# Tuning a minibinder against an Mrr domain protein

The target is a type IV restriction endonuclease Mrr domain-containing protein from Enterobacteriaceae, possibly a single domain of the full protein. Its binding site combines a strand near the C-terminus with neighboring helices, and the first strand of an 86-residue minibinder lies alongside it.

Target sequence: MKGIGTVLQAGYLKLDHSMKTYSVLTENTLLFTGHFADLDPHGWGSLYEKFTGQAFEAEGYEVEYRGLTAGFNDGGIDLILRKGDDTIFVQCKHAFKSSLSRNSIENILYKAGNYISRNMPTNRVHLWLVVPDVKRIKWKRYFLRHNTTQNKVKLALIEIRMLSI

Starting binder: MKKLRNYSITIIRIIFDEDGDKEISKYRVPLKNKNGKIVASVSAEVTRFSDGRRLIVFSAKSKGDKELTKELLELLKAYLRRYRDE

Predicted complex (target, then binder):
Amino acid sequence: MKGIGTVLQAGYLKLDHSMKTYSVLTENTLLFTGHFADLDPHGWGSLYEKFTGQAFEAEGYEVEYRGLTAGFNDGGIDLILRKGDDTIFVQCKHAFKSSLSRNSIENILYKAGNYISRNMPTNRVHLWLVVPDVKRIKWKRYFLRHNTTQNKVKLALIEIRMLSI
Amino acid sequence: MKKLRNYSITIIRIIFDEDGDKEISKYRVPLKNKNGKIVASVSAEVTRFSDGRRLIVFSAKSKGDKELTKELLELLKAYLRRYRDE
């Protein structure tokens, strides 16, 4: 769905899994309602990035939404989070048909590493891989331990399921 | 009691590997009202040891409605029972 990034940036995203819809709201105004059925893969990716960013905002992070803005997905970095003395680069992977392969993990680390090296902050630096279901990652220890010694970038694997009550 | 139906709920799980002997998952569950404001937060730290034992420590922070916070904590406990990592 073209233009979904503009809509998502305009307000707060809320999901309704029973109605299979997503909504964008301001404090007192419903700006947009869409159906899950109308989302293509890019739309789902944008939705997950927004959902993920809002989760981190709720945890007190400042969130820069790079994936929702055209031309800012260099290195596969969808979000940049800031809190205290930490800068966190985030790559969101919202869908897998199969398990995430070792080669895919190596590509993620390579692309993100190149981006981070070119844009290295002066404070503590992290790379977080965010997925809806960690059972789809057979190589999580390989990822988590990839930069264990004398590495300036701390890795974490984050699971965020899109839940609605 | 289903007080949570009017709230947005996100469960954040952060996974670490500690010294190769254990895996630590820190769960954070902020509760947002319909305006996006946080009104409660619960968390859990789950340690999985190499021998298969699990240690779970829960915590909760209420911003006024203790019954709502209690319901949120029960949701996290149910979630951990349903979505156990092997």
């Amino acid at each position: 769905m073209k233009g979904i990034g503009t809509v998502l940036q305009a307000g707060y995203l809320k999901l309704d899994h029973s109605m299979k819809t997503y909504s964008v709201l301001t404090e007192n105004t419903l700006l947009f309602t869409g159906h899950f059925a109308d989302l293509d893969p890019h739309g789902w990716g944008s939705l997950y990035e927004k959902f993920t960013g809002q989760a981190f905002e709720a945890e007190g992070y400042e969130v820069e939404y790079r994936g929702l803005t055209a031309g800012f997905n260099d290195g596969g970095i969808d979000l940049i989070l800031r809190k205290g003395d930490d800068t966190i680069f985030v790559q969101c992977k919202h869908a897998f048909k199969s398990s995430l392969s070792r080669n895919s993990i190596e590509n993620i680390l390579y692309k993100a590493g190149n981006y981070i090296s070119r844009n290295m902050p002066t404070n503590r630096v992290h790379l977080w891989l965010v997925v809806p279901d960690v059972k789809r990652i057979k190589w999580k220890r390989y990822f988590l331990r990839h930069n264990t010694t004398q590495n300036k970038v701390k890795l974490a694997l984050i699971e965020i399921r899109m839940l609605s009550i | 009691m289903k007080k949570l139906r009017n709230y947005s709920i996100t469960i954040i799980r952060i996974i670490f590997d500690e010294d190769g002997d254990k895996e630590i998952s820190k769960y954070r569950v902020p509760l947002k009202n319909k305006n996006g404001k946080i009104v409660a937060s619960v968390s859990a730290e789950v340690t999985r040891f190499s021998d298969g034992r699990r240690l779970i420590v829960f915590s909760a922070k209420s911003k006024g409605d203790k019954e709502l916070t209690k319901e949120l904590l029960e949701l996290l406990k149910a979630y951990l029972r349903r979505y156990r990592d092997e």

All structures and effects reported here are computed predictions, not measurements. Each round modifies the parent sequence, the best design up to that point. Target residues are always labeled as such, and all others belong to the binder.

## 1. R13I/D17E/R28K

These substitutions replace residues that form salt bridges: R13 with target E159, D17 with target R141 and R145, and R28 with target E59. With them, the binder is predicted to hold the target less firmly, so the parent stays.

E17 keeps its bridges, but I13 cannot pair with an acid and K28 only grazes target E59. Losing the arginines' charge pairs is a likely cost.

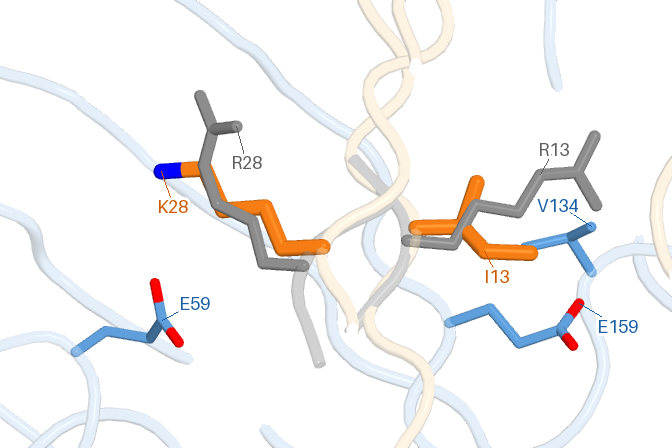
R13I and R28K near target E59, V134 and E159, with old side chains in gray, new ones in orange and target residues in blue. Here and below, any dashes link polar atoms that lie close in one sampled model; the text counts only contacts that most of the models share.

## 2. R5I/R28I

Loop residue R5 brushes target I165, while R28, on the second strand, bridges to target E59. Predicted binding by R5I/R28I trails that of the parent, which is retained.

I5 has no lasting contact. I28 still lies against target E59, but probably suits the acid poorly because it offers no countercharge.

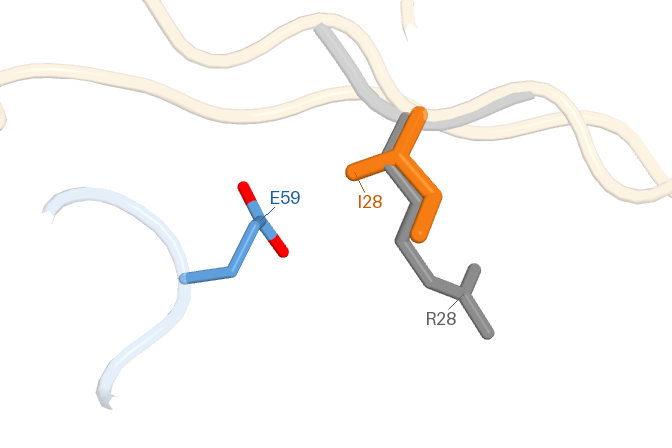
R28I beside target E59.

## 3. D17P/R28I

D17 pairs with target R141 and R145, and R28 with target E59. The D17P/R28I form is expected to grip the target less tightly and is dropped.

P17 rests against target N147 instead. Both positions lose their salt bridges, and E23 loses its bridge to target K140. Nonpolar contact seems a poor exchange on this charged surface.

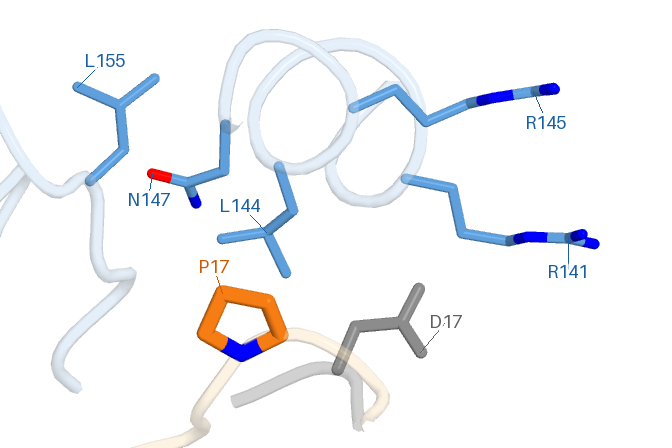
D17P with target R141, L144, R145 and N147.

## 4. R13K/R28I

R13 meets target E159 through both backbone and side chain, and R28 pairs with target E59. Relative to the parent, R13K/R28I lowers predicted affinity and is not kept.

K13 preserves the backbone hydrogen bond but, although positive, forms no salt bridge. Arginine's longer reach may matter here, though I28 also gives up a bridge.

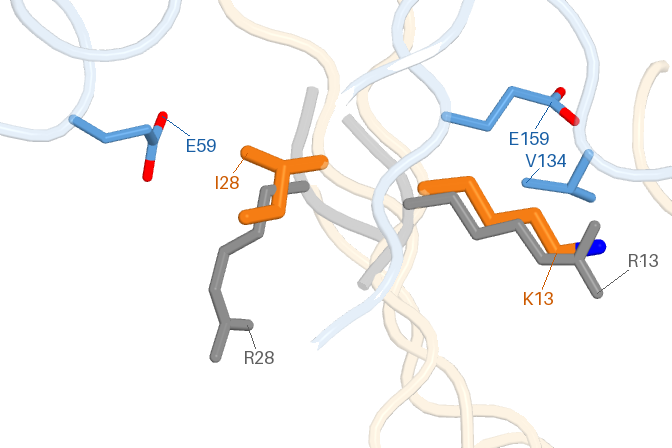
R13K and R28I with target E59, V134 and E159.

## 5. I9P/I15G

On the first strand, I9 touches target I165, while I15 contacts target V134 and L157 and hydrogen-bonds to the latter's backbone. With I9P/I15G, the binder is predicted to hold the target far less firmly, and the parent stands.

The variant cannot be placed reliably on the target. Proline lacks a backbone NH and glycine adds flexibility while removing a side chain, so either could undermine strand pairing.

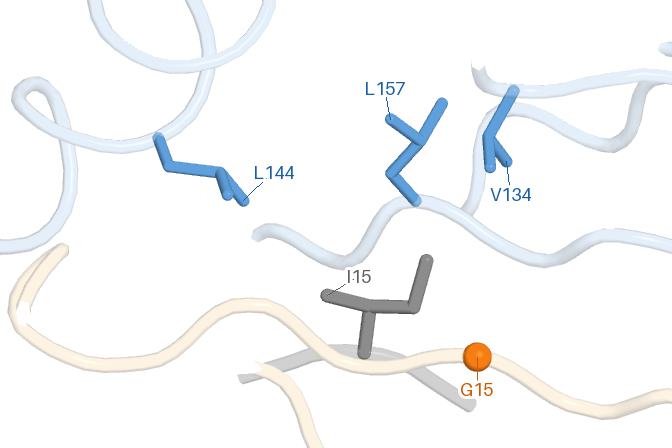
I15G with target V134, L144 and L157.

## 6. I12M/D17H/I38V

I12 sits against target A55, E59 and I160, D17 pairs with target R141 and R145, and I38 touches target A58. Modelled binding by I12M/D17H/I38V falls below the parent's, so the variant is set aside.

V38 keeps its contact, M12 reaches target F56, I158 and I160, and H17 leans on target L144 without any salt bridge. The missing charge or the rearranged packing could be responsible.

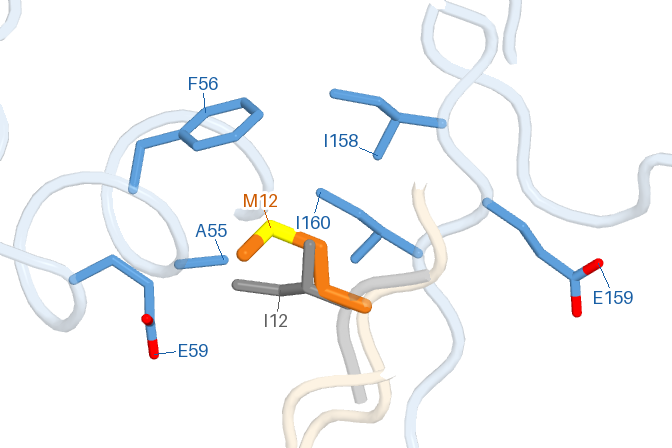
I12M among target A55, F56, E59, I158 and I160.

## 7. R5L/G20Y

R5 lightly contacts target I165, and the backbone of loop residue G20 hydrogen-bonds to target R141. The R5L/G20Y form has a looser predicted grip and is discarded.

L5 makes no stable contact. Y20 trades the original bond for one to target T148 and lies against target R145 and T148. These additions do not explain the decline, though the loop may need glycine's flexibility.

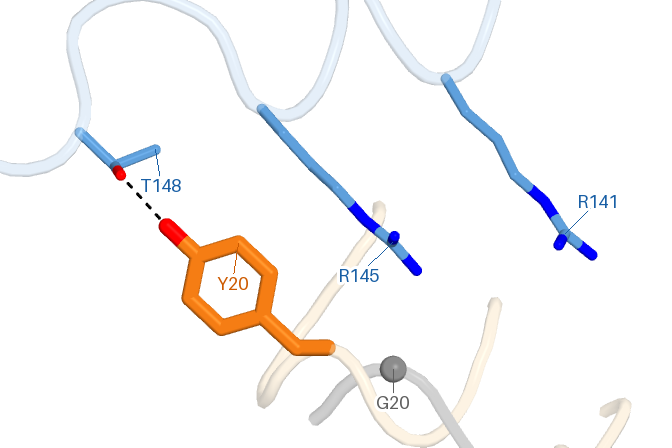
G20Y with target R141, R145 and T148.

## 8. R13K/D17P/Y83H

R13 bridges to target E159, D17 bridges to target R141 and R145, and Y83 rests on target R161. Against the parent baseline, R13K/D17P/Y83H reduces computed affinity, so nothing carries forward.

K13 keeps only its backbone bond, P17 skims target L144 and L155, and H83 scarcely reaches target R161. A new bridge from E18 to target R141 apparently cannot offset the losses.

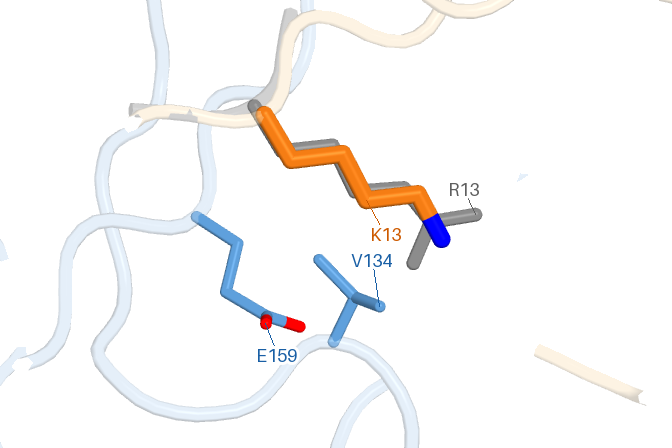
R13K with target V134 and E159.

## 9. I15A/Y83N

I15 nestles against target V134 and L157, and Y83 against target R161. With I15A/Y83N, the binder is expected to hold on less firmly, leaving the parent in place.

The binder adopts a different pose: N83 loses contact, and the backbone of A15 bonds to target E159 instead of L157. A sizeable side chain at position 15 may help keep the strands aligned.

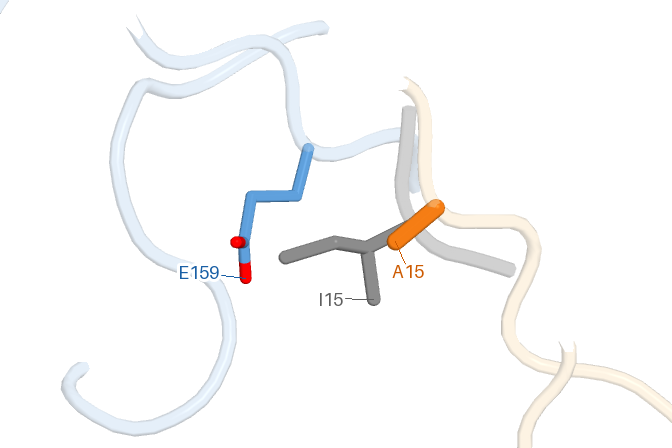
I15A near target E159, with the old binder overlaid on the new pose.

## 10. R5Y/T10W/I15V

R5 grazes target I165, T10 touches target F51 and A55, and I15 contacts target V134 and L157. Predicted binding by R5Y/T10W/I15V lags behind the parent's, and the variant is dropped.

Y5 settles against target I165. W10 spreads across target Y12, F51, Q54 and A55, hydrogen-bonding to the backbone of target F51. V15 retains only its backbone bond, so lost packing there may outweigh the added aromatic contacts.

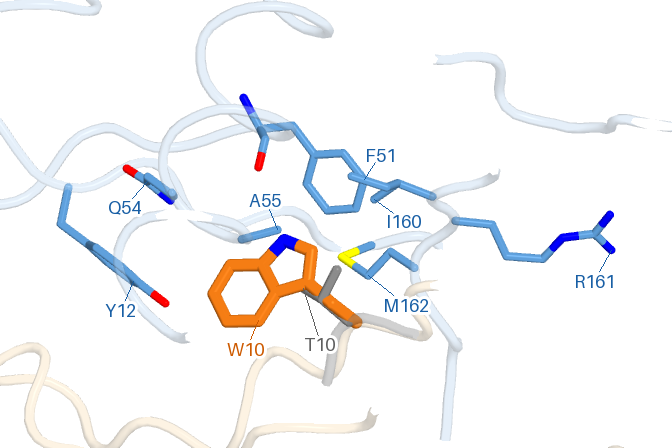
T10W with target Y12, F51, Q54 and A55.

## 11. R28Q/P30R/Y83E

R28 pairs with target E59, P30 touches target A58, and Y83 touches target R161. The R28Q/P30R/Y83E form is predicted to grip about as tightly as the parent, which stays.

Q28 hardly contacts target E59, but R30 takes over the salt bridge, suggesting that this acid accepts a partner from more than one position. E83 sits near the like-charged target E159 with no evident net penalty.

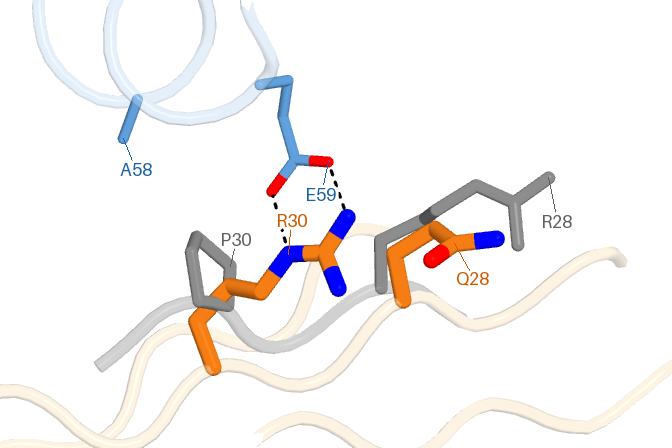
P30R and R28Q with target A58 and E59.

## 12. L4I/R5L/E23A

L4 and R5 both skim target I165, while E23 bridges to target K140. Compared with the parent, L4I/R5L/E23A lowers expected affinity and is not adopted.

L5 now rests on target I165, but I4 and A23 have no lasting contacts. The pose shifts, I15 stops packing against target L157, and D17 loses its bridge to target R145. This wider disturbance may matter more than any single contact.

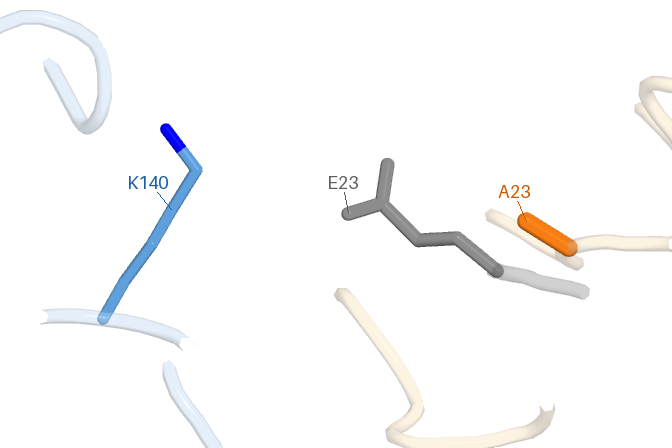
E23A beside target K140.

## 13. I11T/I15Y

I11 lies against target L163, and I15 against target V134 and L157. With I11T/I15Y, the binder's modelled hold is less firm, so the parent remains.

T11 bonds to the backbone of target R161 but gives up the nonpolar contact. Y15 keeps target L157 and loses target V134, while the bridges to target R145 and K140 break. A rigid ring may fit this spot poorly, though threonine could share the blame.

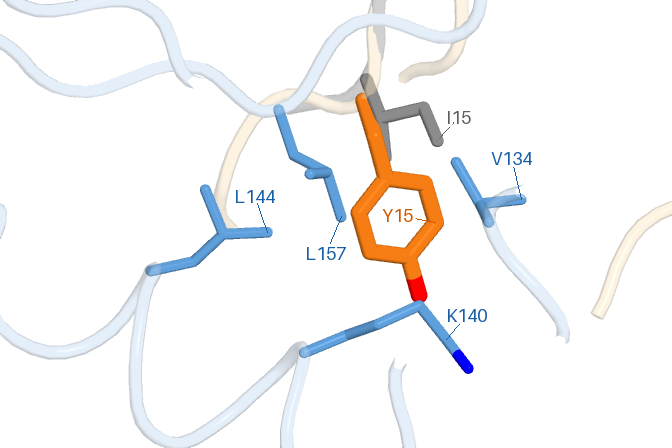
I15Y with target V134, K140, L144 and L157.

## 14. R5Y/E23P/D85F

R5 brushes target I165, E23 pairs with target K140, and D85 just reaches target K135. Computed binding by R5Y/E23P/D85F trails the parent's, and the substitutions are discarded.

None of the new residues keeps a target contact. The first strand slides, pairing I11 with target L163 and R13 with target R161 instead of E159. Proline may distort the second strand and so displace its neighbor.

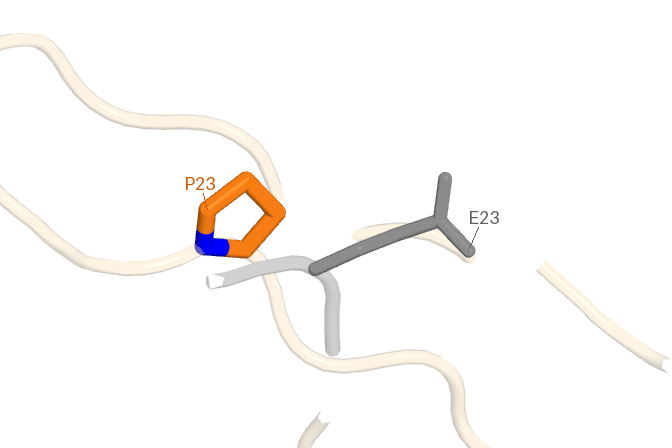
E23P, with the old binder overlaid on the new pose and no target residue near enough to draw.

## 15. R5I/R13K/Y79R

R5 grazes target I165, and R13 bridges to target E159. The helix residue Y79 hydrogen-bonds to target R161 and lies against target R161 and L163. The R5I/R13K/Y79R form is predicted to grip far less tightly and is not kept.

I5 loses contact, K13 again lacks the bridge, and R79 puts positive charge beside target R161. R5I and R13K each appeared in milder declines, making repulsion and the loss of tyrosine's contacts the leading suspects.

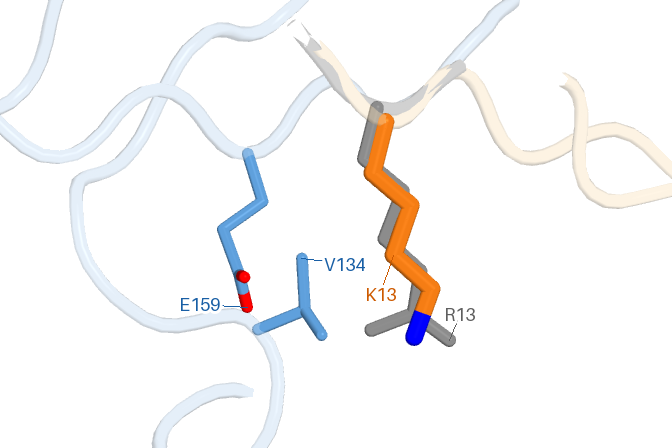
R13K with target V134 and E159.

## 16. I15M/S41K

I15 contacts target V134 and L157, while S41, on the third strand, has no regular target partner. With the parent as the baseline, I15M/S41K raises predicted affinity and becomes the new parent sequence.

M15 keeps the backbone bond and lies against target K140, L144 and L157, a reach that its flexible chain probably permits. K41 adds a salt bridge to target E59. Either could drive the gain, which comes despite E23 losing its bridge to target K140.

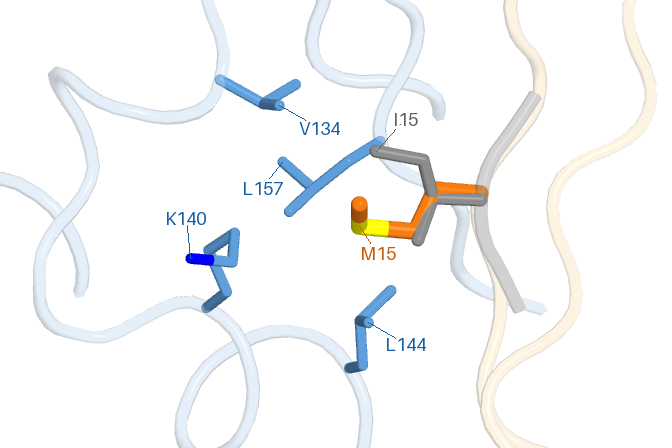
I15M with target V134, K140, L144 and L157.

## 17. I11F/K32E

In the new parent, I11 only skims target E159, I160 and R161, and K32 touches target A58. With I11F/K32E, the binder is expected to hold the target less firmly, so neither is kept.

F11 contacts target E159, R161 and L163, and E32 bridges to target K14. However, the pose shifts: K41 loses its bridge, Y79 loses its hydrogen bond, and R13 approaches the like-charged target R161. The new contacts seem to cost established ones.

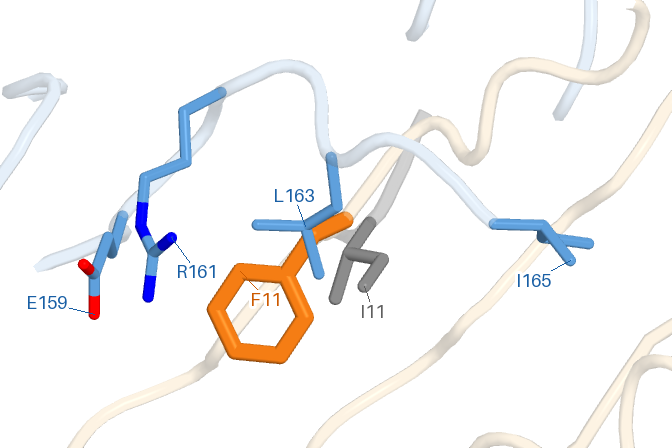
I11F with target E159, R161, L163 and I165.

## 18. I11L/P30I/S59G

I11 lightly touches target E159, I160 and R161, P30 rests on target A58, and S59, on the fourth strand, has no stable target contact. Predicted binding by I11L/P30I/S59G surpasses the parent's, and all are carried forward.

L11 bonds to the backbone of target R161 and nestles against target L163. I30 meets target E59, while G59 stays clear of the target. Elsewhere, I14 gains contact with target W128, and K41 with the backbone of target A58. Leucine may fit without crowding, but its contribution is not isolated.

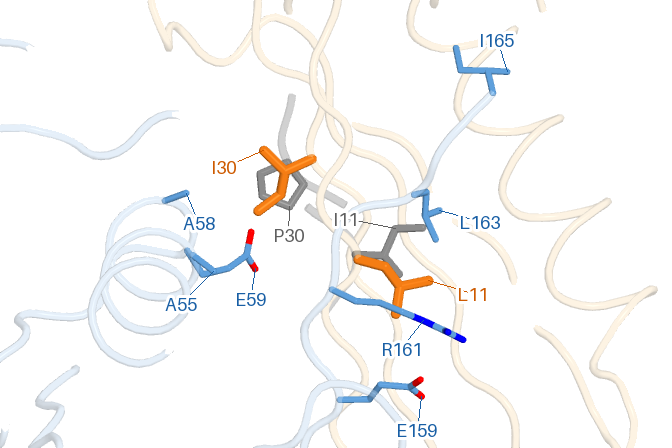
I11L and P30I with target A58, E59, R161 and L163.

## What the target wants from a binder

The best design carries I11L/I15M/P30I/S41K/S59G. It has a confidently modelled interface and is predicted to bind far better than the start.

Final binder: MKKLRNYSITLIRIMFDEDGDKEISKYRVILKNKNGKIVAKVSAEVTRFSDGRRLIVFGAKSKGDKELTKELLELLKAYLRRYRDE

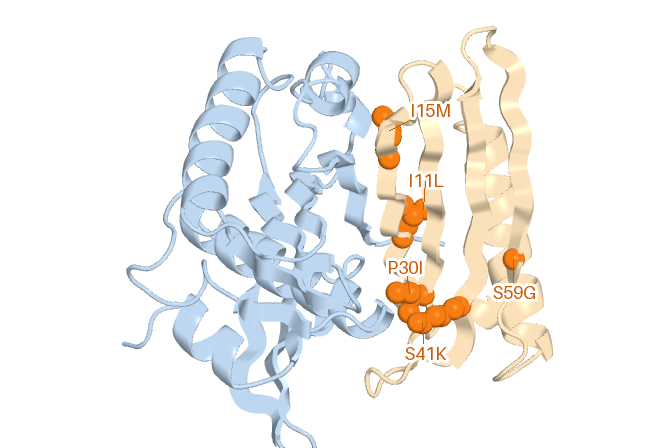
The whole final complex, with the target in pale blue, the binder in pale orange and side chains that differ from the start as orange spheres.

The predictions favor a well-aligned strand, with the backbones of binder positions 9, 11, 13 and 15 bonded to target L163, R161, E159 and L157. Its packing comes from aliphatic side chains: leucine at 11, methionine at 15, and isoleucine at 9, 12 and 14.

Around that strand, they favor complementary charges: R13 for target E159, D17 for target R145, and cations such as R28 and K41 for target E59. Tyrosine at 79 suits target R161 and L163, while positions 23 and 83 appear less essential as contacts.

Although every variant combined substitutions, the predictions argue against introducing proline into the strands, shrinking position 15, placing aromatic rings at 11 or 15, and putting positive charge at 79. Extra contacts appear worthwhile only when the existing strand pairing and key charge pairs survive.